The target is an ACT domain-containing protein from a Gammaproteobacteria bacterium, with the sequence: MVRYLIRLQDLPGTLSDITEAIGDAGGNIVEVSHQRMFSNLSVKDAGLYLTVKTRGASQSQDILQRLMGLSYETTLLQG

The starting antibody Fv, numbered sequentially along each chain, was: VH: QVQLQESGPGLVEPSGTLSLTCAVSGGSVTSSAAWTWVRQTPGTGLEWIGEIKSDGSTTYNPSLKSRVTISVDKSKNQFSLKLSSVIAADTAAYYCARGNSRGSLLKYWGQGTLVTVSS VL: DIQMTQSPSSLSASVGDRVSITCRASQNILLHLNWYQQKPGKAPKLLINAASFLQSGVPSRVSGSGSGTDFTLTISSLQSEDFATYYCQQYKRDPRTFGQGTKVEIK

The predicted pose of the binder on its target:
């Protein structure tokens, strides 16, 4: 399993885009955790942690590239 | 399914204001999206005009920024384009479109409407 | 502004042909490139996002490749519904900009 951190500024519709991208790559979302991220400028910033079951590193990287291609700030968390 | 339809006058006098409305159906204009205007001429091709997002923030093409306003009417489920001080070069087909929340792609488009600036 | 240059401006081809259209960006745009198809009197239709990711409902004979400044749209076996004008579009920097289009015509 791999985890992604996506920094969000707006939630409605954004999760739909993200889940569609992961599903298109063949990933299986196991867990979704939404956290508010505090910054000097805004409390509207949020982080979305996604735990995804993937078949291997190639699929995990494909998912990352799809999310970044949609202009989401995405970090693949190794773990 | 989201559907978009442009409406407005097809003819505008030089120095006047081009004003178009995009009616949204099968979805809400308040959804997290980039509500976008694009225009097209045979000579200059496709040109991105700008977008308005659900938080009200706007981004405009710098070439048009001084003359363009994009706004949302939530009560009518519409968004609109105003382009002031029009010239002959503003004659084009105008499209409204719905982009994803980041504006990185335009999946849903209206059928387009031709606006002519007569001299 | 980032200028997008397509090549060729037009091409003539027959059903069954393999065709390729190139798009060059004036600056590095990473993978931030879309391909649209447009038929006369119709709005553009999104085919590919992020250089290579095929949109739902787009036939698998359509593919995209490239990164940085050089990109290619390929149709592996041209069908009658593929005769259209194709546009690339970058979204790395505002203003978003389109290529001038490539018209694919029946020979």
């Amino acid at each position: 399993m791999v985890r992604y951190l996506i920094r969000l500024q707006d939630l409605p519709g954004t999760l739909s885009d993200i889940t569609e991208a992961i599903g298109d790559a063949g990933g299986n979302i196991v867990e979704v955790s939404h956290q508010r991220m505090f910054s000097n400028l805004s409390v509207k910033d949020a982080g979305l942690y996604l735990t995804v079951k993937t078949r291997g590193a190639s699929q995990s990287q494909d998912i990352l590239q799809r999310l970044m291609g949609l202009s989401y700030e995405t970090t693949l968390l190794q773990g | 399914q989201v559907q978009l339809q442009e409406s407005g006058p097809g003819l505008v006098e030089p120095s006047g204001t081009l004003s178009l409305t995009c009616a949204v159906s099968g979805g809400s204009v308040t959804s997290s999206a980039a509500w976008t205007w694009v225009r097209q001429t045979p000579g200059t091709g496709l040109e991105w005009i700008g977008e308005i997002k659900s938080d009200g923030s706007t981004t405009y093409n710098p070439s048009l920024k001084s003359r363009v306003t994009i706004s949302v009417d939530k009560s009518k489920n519409q968004f609109s384009l105003k382009l002031s001080s029009v010239i002959a070069a503003d004659t084009a087909a105008y499209y409204c479109a719905r982009g994803n929340s980041r504006g990185s792609l335009l999946k849903y488009w209206g059928q387009g409407t031709l606006v002519t600036v007569s001299s | 502004d980032i200028q997008m240059t397509q090549s060729p401006s037009s091409l003539s081809a027959s059903v069954g042909d393999r065709v390729s259209i190139t798009c060059r960006a004036s600056q590095n745009i990473l993978l931030h490139l879309n391909w649209y198809q447009q038929k006369p009197g119709k709005a553009p239709k999104l085919l590919i996002n992020a250089a290579s990711f095929l949109q739902s409902g787009v036939p698998s004979r359509v593919s995209g490749s490239g990164s940085g400044t050089d990109f290619t749209l390929t149709i592996s076996s041209l069908q009658s519904e593929d005769f259209a004008t194709y546009y690339c579009q970058q979204y790395k920097r505002d203003p978003r900009t389109f290529g001038q289009g490539t018209k694919v015509e029946i020979k």

All structures and binding changes described here come from a computational model, and none was measured.

The first round combined light-chain His32Tyr in CDR-L1 with Asn49Val in the framework, and according to the model, binding stayed about the same. His32 had grazed target Met68, and Asn49 target Gly69 and Leu70. The variant could not be placed reliably, and the starting design was kept.

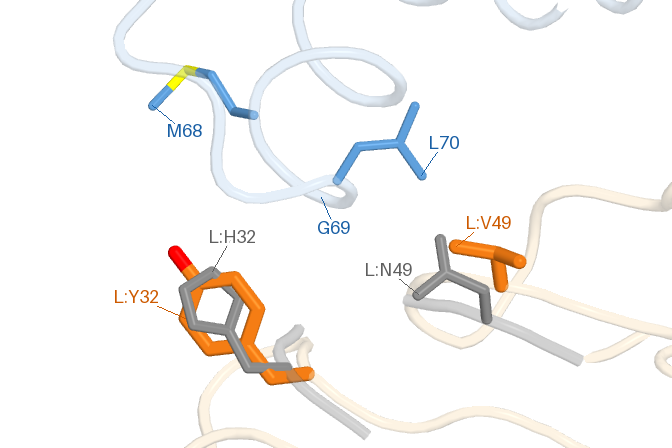
Light-chain His32Tyr and Asn49Val near target Met68, Gly69 and Leu70, with old side chains gray, new ones orange and target residues blue. Each close-up shows one of several predicted models, with close polar atoms joined by dashes; the text counts only contacts that most of the models share.

Heavy-chain Ser54Asp in CDR-H2 and Lys107Leu in CDR-H3, applied next to the starting design, disfavored predicted binding. Ser54 had lain near target Asp10, and Lys107 near target Glu20. The new geometry was uncertain, but adding a negative charge and removing a positive one beside acidic residues could both have hurt.

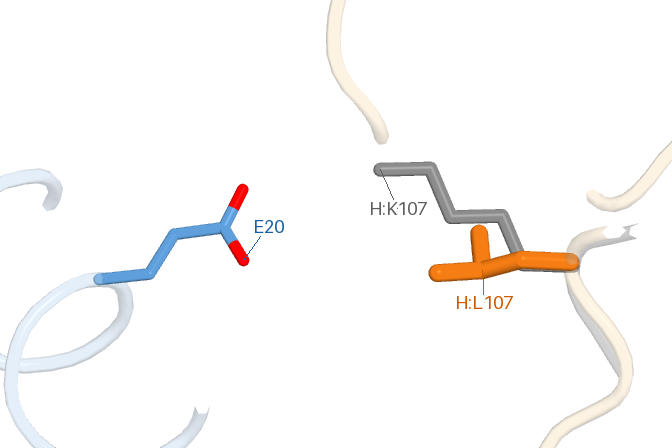
Heavy-chain Lys107Leu, laid onto the earlier pose, beside target Glu20.

Heavy-chain Arg102Ser in CDR-H3 and light-chain Phe53Tyr in CDR-L2 were expected to leave the complex about as strong, and were not kept. Arg102 had hydrogen-bonded to the target's Ser71 backbone and leaned against Tyr72, while Phe53 covered target Gln65 and Arg66. With no dependable model of the variant, the tolerance went unexplained.

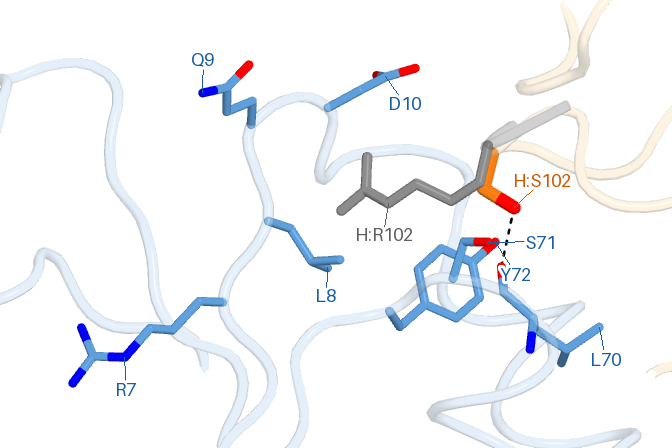
Heavy-chain Arg102Ser near target Leu70, Ser71 and Tyr72.

Round four paired heavy-chain Ser101Ala in CDR-H3 with light-chain His32Tyr, which increased predicted binding and became the best design so far. Ala101 gave up the serine's hydrogen bonds to target Thr14 and Tyr72 and settled against Gly13, while heavy-chain Asn100 gained a hydrogen bond to target Asp17. Tyr32 only brushed target Met68 and Gly69. The small methyl group may have seated CDR-H3 better, though neither change was tested alone.

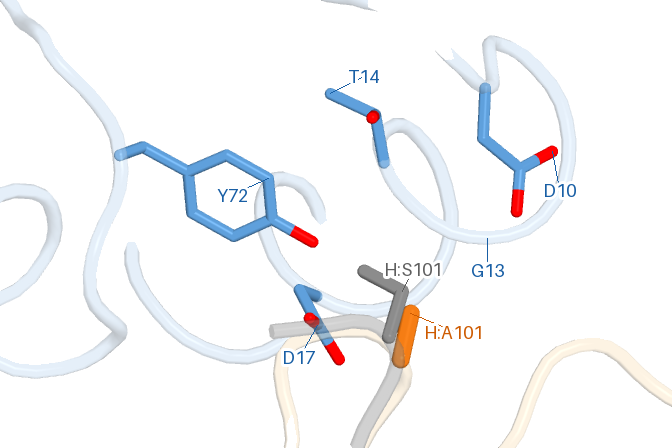
Heavy-chain Ser101Ala among target Gly13, Thr14, Asp17 and Tyr72.

Applied to this design, heavy-chain Ser104Met in CDR-H3 and light-chain Tyr91Phe in CDR-L3 strongly disfavored binding in the model. Ser104 and Tyr91 had hydrogen-bonded to the backbone of target Leu70 and Gly69, respectively, at the end of a helix. Such helix ends typically offer free carbonyls, and although the new arrangement was unclear, neither replacement side chain could donate to one.

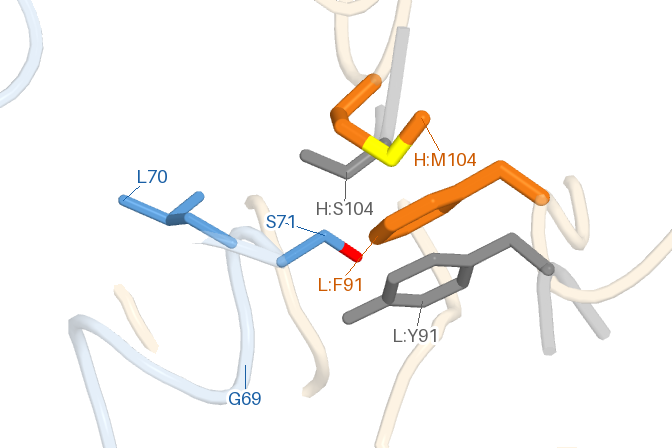
Heavy-chain Ser104Met and light-chain Tyr91Phe beside target Gly69, Leu70 and Ser71.

Light-chain Tyr32Phe with Tyr91Ser was expected to weaken the complex greatly. Tyr32 had only skimmed the target, whereas Tyr91 both bonded to and rested against target Gly69. No trustworthy structure emerged, but a serine hydroxyl was probably too close to its own backbone to span that distance.

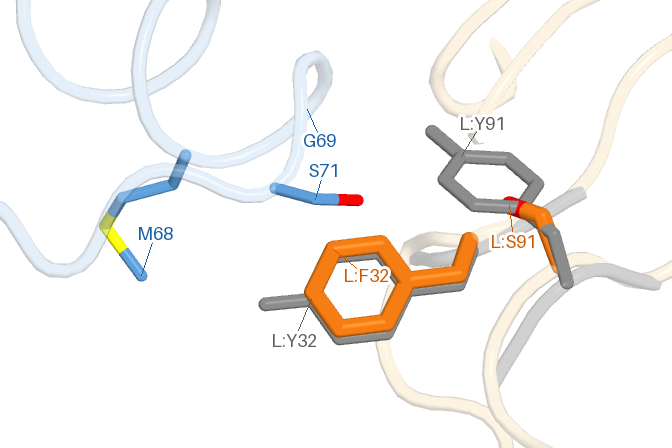
Light-chain Tyr32Phe and Tyr91Ser, laid onto the earlier pose, near target Met68, Gly69 and Ser71.

According to the model, heavy-chain Arg102Pro with light-chain Tyr91Met sharply decreased binding. Arg102 had lain along target Ser71 and Tyr72, and proline could have constrained CDR-H3. Methionine offered bulk but no donor for target Gly69. Both explanations remained tentative, since the variant's position was unresolved.

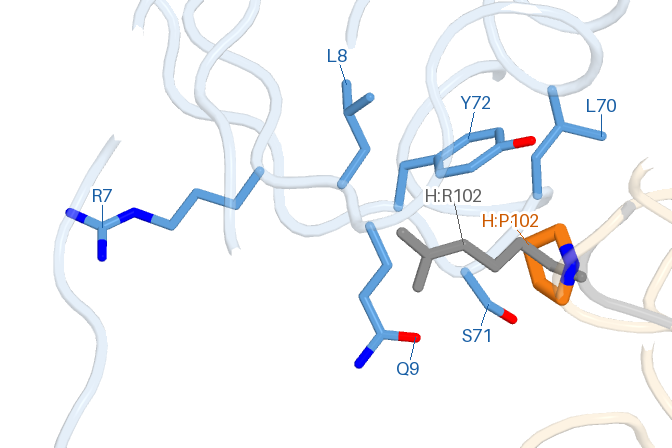
Heavy-chain Arg102Pro near target Leu70, Ser71 and Tyr72.

Heavy-chain Ser54Tyr and light-chain Tyr91Asn, in round eight, heavily disfavored predicted binding. The first put a large ring where serine had just reached target Asp10. The second retained a donor but probably lacked the length to meet target Gly69, although the model could not settle on an arrangement.

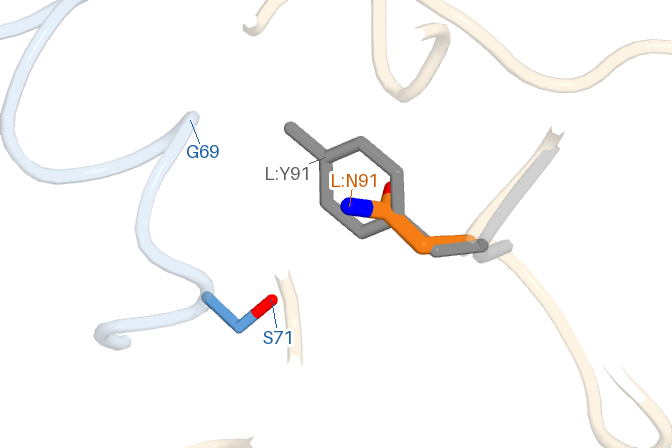
Light-chain Tyr91Asn, laid onto the earlier pose, near target Gly69 and Ser71.

Heavy-chain Asn100Ser with Lys107Leu, both in CDR-H3, was expected to weaken the complex. In the best design so far, Asn100 hydrogen-bonded to target Asp17 and Lys107 formed a salt bridge with Glu20 on the same helix. The new contacts were uncertain, but both variants carrying Leu107 had now lost ground, suggesting that this acidic face preferred a positive partner.

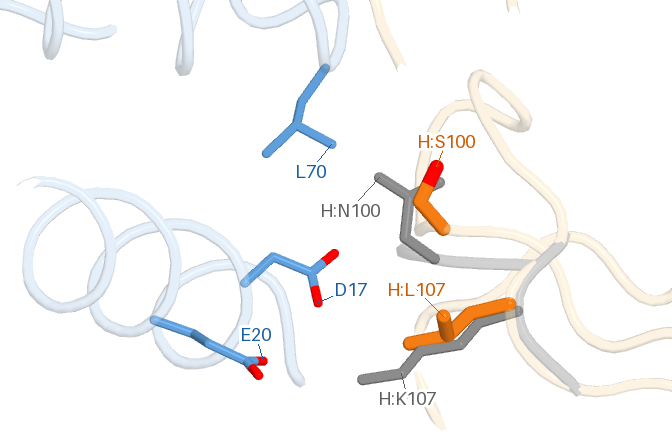
Heavy-chain Asn100Ser and Lys107Leu by target Asp17, Glu20 and Leu70.

In the model, heavy-chain Ser32Pro in CDR-H1 and light-chain Leu31Thr in CDR-L1 left binding essentially unaffected, and were set aside. Proline exchanged a hydrogen bond to target Asp10 for contact with Pro12 and Gly13, while Thr31 lost the leucine's faint touch on target Gln65 and Gly69. The bond to Asp10 therefore looked replaceable.

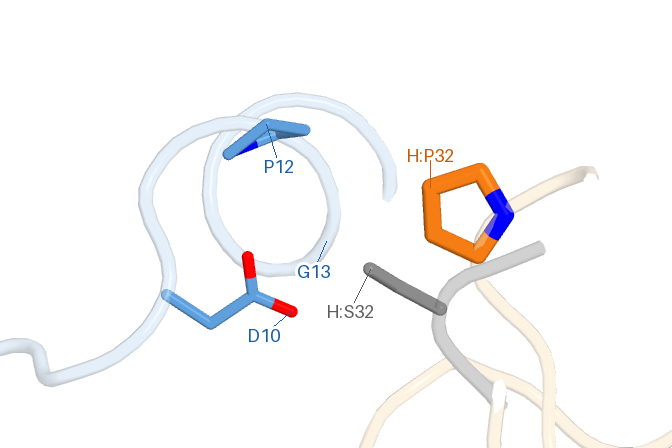
Heavy-chain Ser32Pro against target Asp10, Pro12 and Gly13.

Heavy-chain Ser32Leu with light-chain Tyr91Phe strongly disfavored predicted binding and gave no reliable structure. Leucine could not keep the bond to target Asp10, nor phenylalanine the one to target Gly69. Every replacement of Tyr91 had now accompanied a large predicted loss, which implicated its hydroxyl and its reach, although each came with a second change.

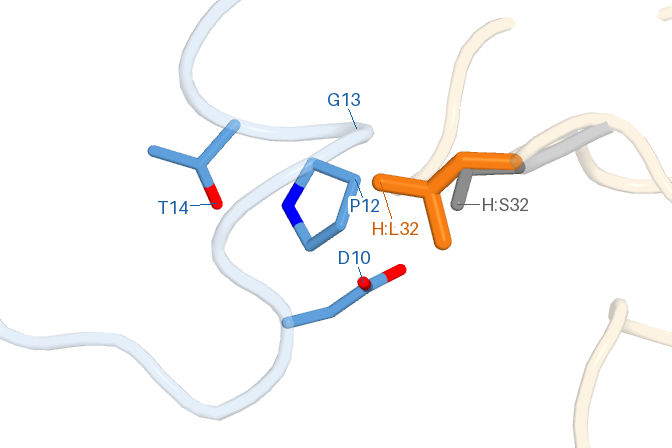
Heavy-chain Ser32Leu, laid onto the earlier pose, near target Asp10, Pro12 and Gly13.

Round twelve brought heavy-chain Ser32Gly and light-chain Ala50Tyr in CDR-L2, which were expected to strengthen the complex greatly and were carried forward. Ala50 had touched only target Gly69, but tyrosine spread across Gln65, Met68 and Gly69. Glycine leaves a flat patch on a helix, which plausibly suited the ring. Gly32 let go of target Asp10 and sat lightly by Pro12 and Gly13, and heavy-chain Ser104 gained a hydrogen bond to target Ser71. The ring was the likelier contributor, but was not isolated.

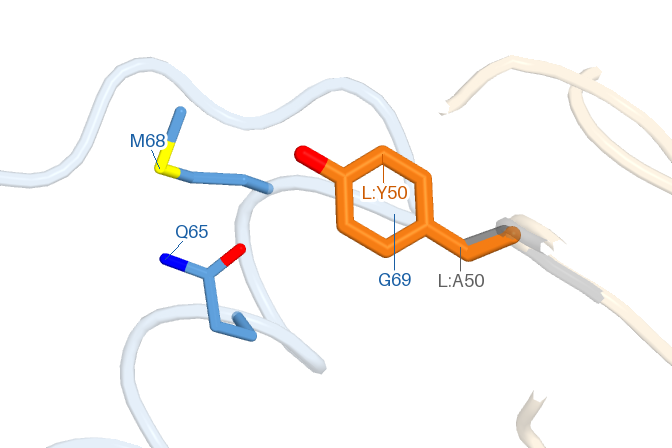
Light-chain Ala50Tyr against target Gln65, Met68 and Gly69.

According to the model, heavy-chain Ala33Tyr in CDR-H1 with Asn100Trp greatly decreased binding. Tyr33 newly bonded to the target's Gly13 backbone, and Trp100 traded the hydrogen bond to target Asp17 for packing against Asp17, Leu70 and Tyr72. The antibody shifted, however. Heavy-chain Arg98 gained a salt bridge to Asp17, but Ala101 lost its hold on Gly13 and Asp17, and Ser104 its bond to target Ser71. The large rings apparently displaced a good fit.

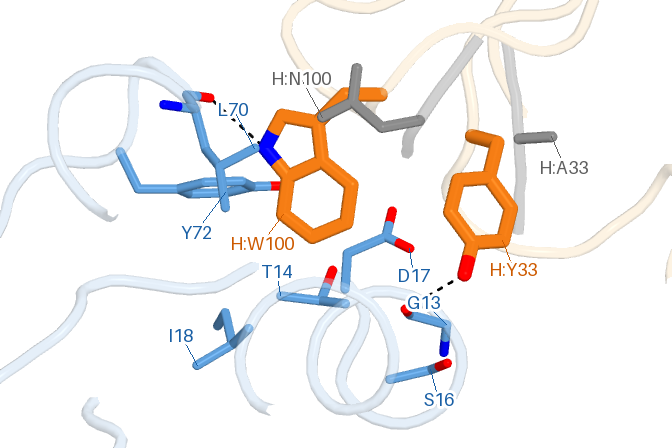
Heavy-chain Ala33Tyr and Asn100Trp among target Gly13, Asp17, Leu70 and Tyr72.

Applied to the best design so far, heavy-chain Ser104Asn and light-chain Phe53Tyr disfavored predicted binding. Tyr53 kept its place on target Gln65 and Arg66 and added a hydrogen bond to Asp62, and heavy-chain Lys53 met target Leu11. Asn104 still bonded to target Ser71 but lost both the backbone bond and the packing at Leu70, which may have outweighed those gains.

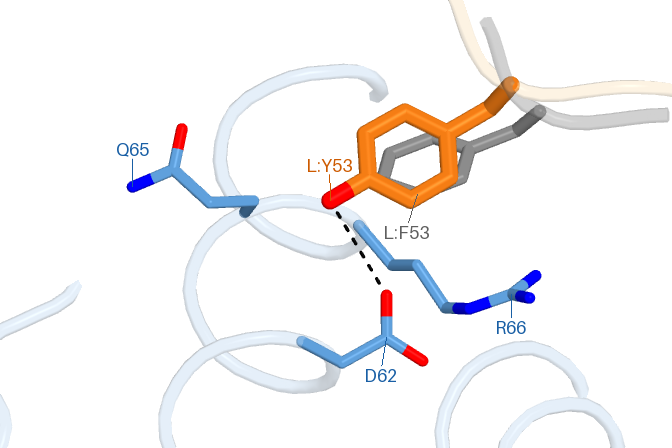
Light-chain Phe53Tyr beside target Asp62, Gln65 and Arg66.

Heavy-chain Gly32Thr with light-chain Tyr32Ala was expected to weaken the complex substantially. Threonine gained packing and a backbone hydrogen bond at target Gly13, while alanine lost only a glancing contact with target Met68. These contacts did not explain so large a drop; the tyrosine may have supported neighboring antibody residues.

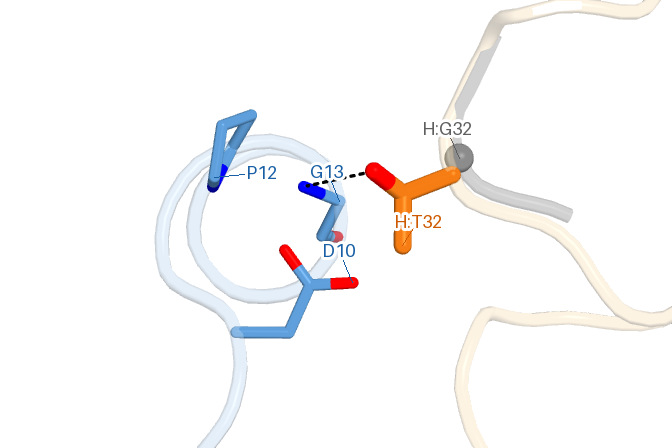
Heavy-chain Gly32Thr near target Asp10, Pro12 and Gly13.

The model indicated that heavy-chain Gly32Asn with Leu105Tyr in CDR-H3 decreased binding steeply. Gly32 had sat beside target Pro12 and Gly13, and Leu105 had made a hydrophobic contact with target Leu70. Both replacements were larger and more polar, so crowding was plausible, but no dependable structure was available to show it.

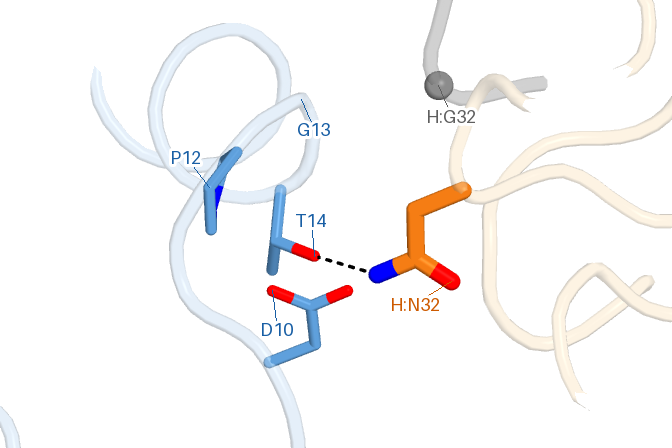
Heavy-chain Gly32Asn near target Asp10, Pro12, Gly13 and Thr14.

Heavy-chain Lys107Arg and light-chain Phe53Asn favored predicted binding and became the best design so far. Arginine preserved the salt bridge to target Glu20. Asn53 stayed against target Arg66 and hydrogen-bonded to the Gln65 backbone. The light-chain Leu54 backbone also bonded to Arg66, light-chain Asn49 closed onto target Gly69, and heavy-chain Asn100 onto target Leu70. Removing the ring may have let CDR-L2 approach the helix, though arginine could have shared the credit.

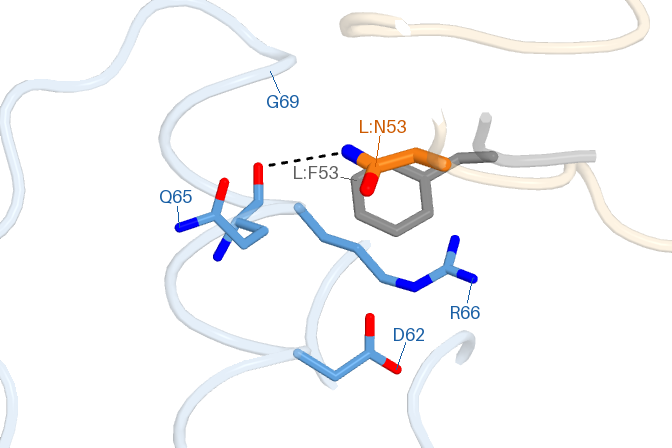
Light-chain Phe53Asn beside target Gln65, Arg66 and Gly69.

Heavy-chain Arg102Ala with Ser104Gln was expected to weaken the complex greatly. Gln104 kept the serine's contacts with target Leu70 and Ser71, but Ala102 abandoned Ser71 and Tyr72 and merely grazed target Asp17. Heavy-chain Asn100 also lost target Leu70, and heavy-chain Asp55 lost target Leu11. Arg102 may have braced the loop, but serine had been tolerated there in an earlier design, so glutamine's bulk could also have been responsible.

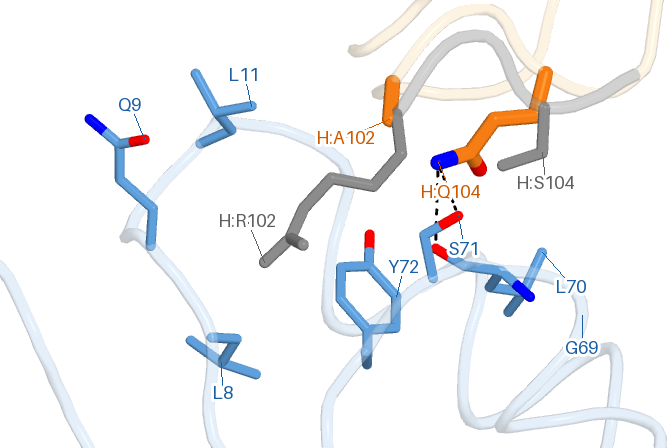
Heavy-chain Arg102Ala and Ser104Gln by target Leu70, Ser71 and Tyr72.

The best design overall came from round seventeen and carried heavy-chain Ser32Gly, Ser101Ala and Lys107Arg with light-chain His32Tyr, Ala50Tyr and Phe53Asn. Its interface was modelled with confidence, and it was predicted to bind far better than the start.

Its sequence was: VH: QVQLQESGPGLVEPSGTLSLTCAVSGGSVTSGAAWTWVRQTPGTGLEWIGEIKSDGSTTYNPSLKSRVTISVDKSKNQFSLKLSSVIAADTAAYYCARGNARGSLLRYWGQGTLVTVSS VL: DIQMTQSPSSLSASVGDRVSITCRASQNILLYLNWYQQKPGKAPKLLINYASNLQSGVPSRVSGSGSGTDFTLTISSLQSEDFATYYCQQYKRDPRTFGQGTKVEIK

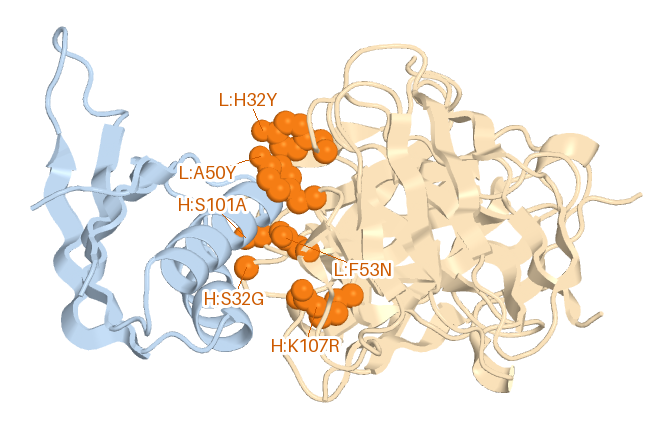
The final complex, with the target pale blue, the antibody pale orange and side chains differing from the start as orange spheres.

Although changes always came in pairs, the predictions favored a consistent approach to the target's Gln65 to Tyr72 stretch: hydrogen bonds to its backbone, backed by close packing. On the light chain, that meant Tyr91 reaching Gly69, an aromatic ring at position 50 over Gln65, Met68 and Gly69, and a compact amide at 53, with Tyr32 retained nearby. On the heavy chain, it meant a small donor at 104 and leucine at 105 against Leu70, with Arg102 along Ser71 and Tyr72 as the safer choice.

The target's acidic helix favored heavy-chain Asn100 at Asp17 and a positive side chain at 107 for Glu20, while the Pro12 and Gly13 loop suited compact residues at heavy-chain 32 and 101. The predictions argued against replacing light-chain Tyr91, removing the charge at heavy-chain 107, or adding bulk at heavy-chain 33, 100, 104 and 105, since even new contacts did not pay when established ones were lost.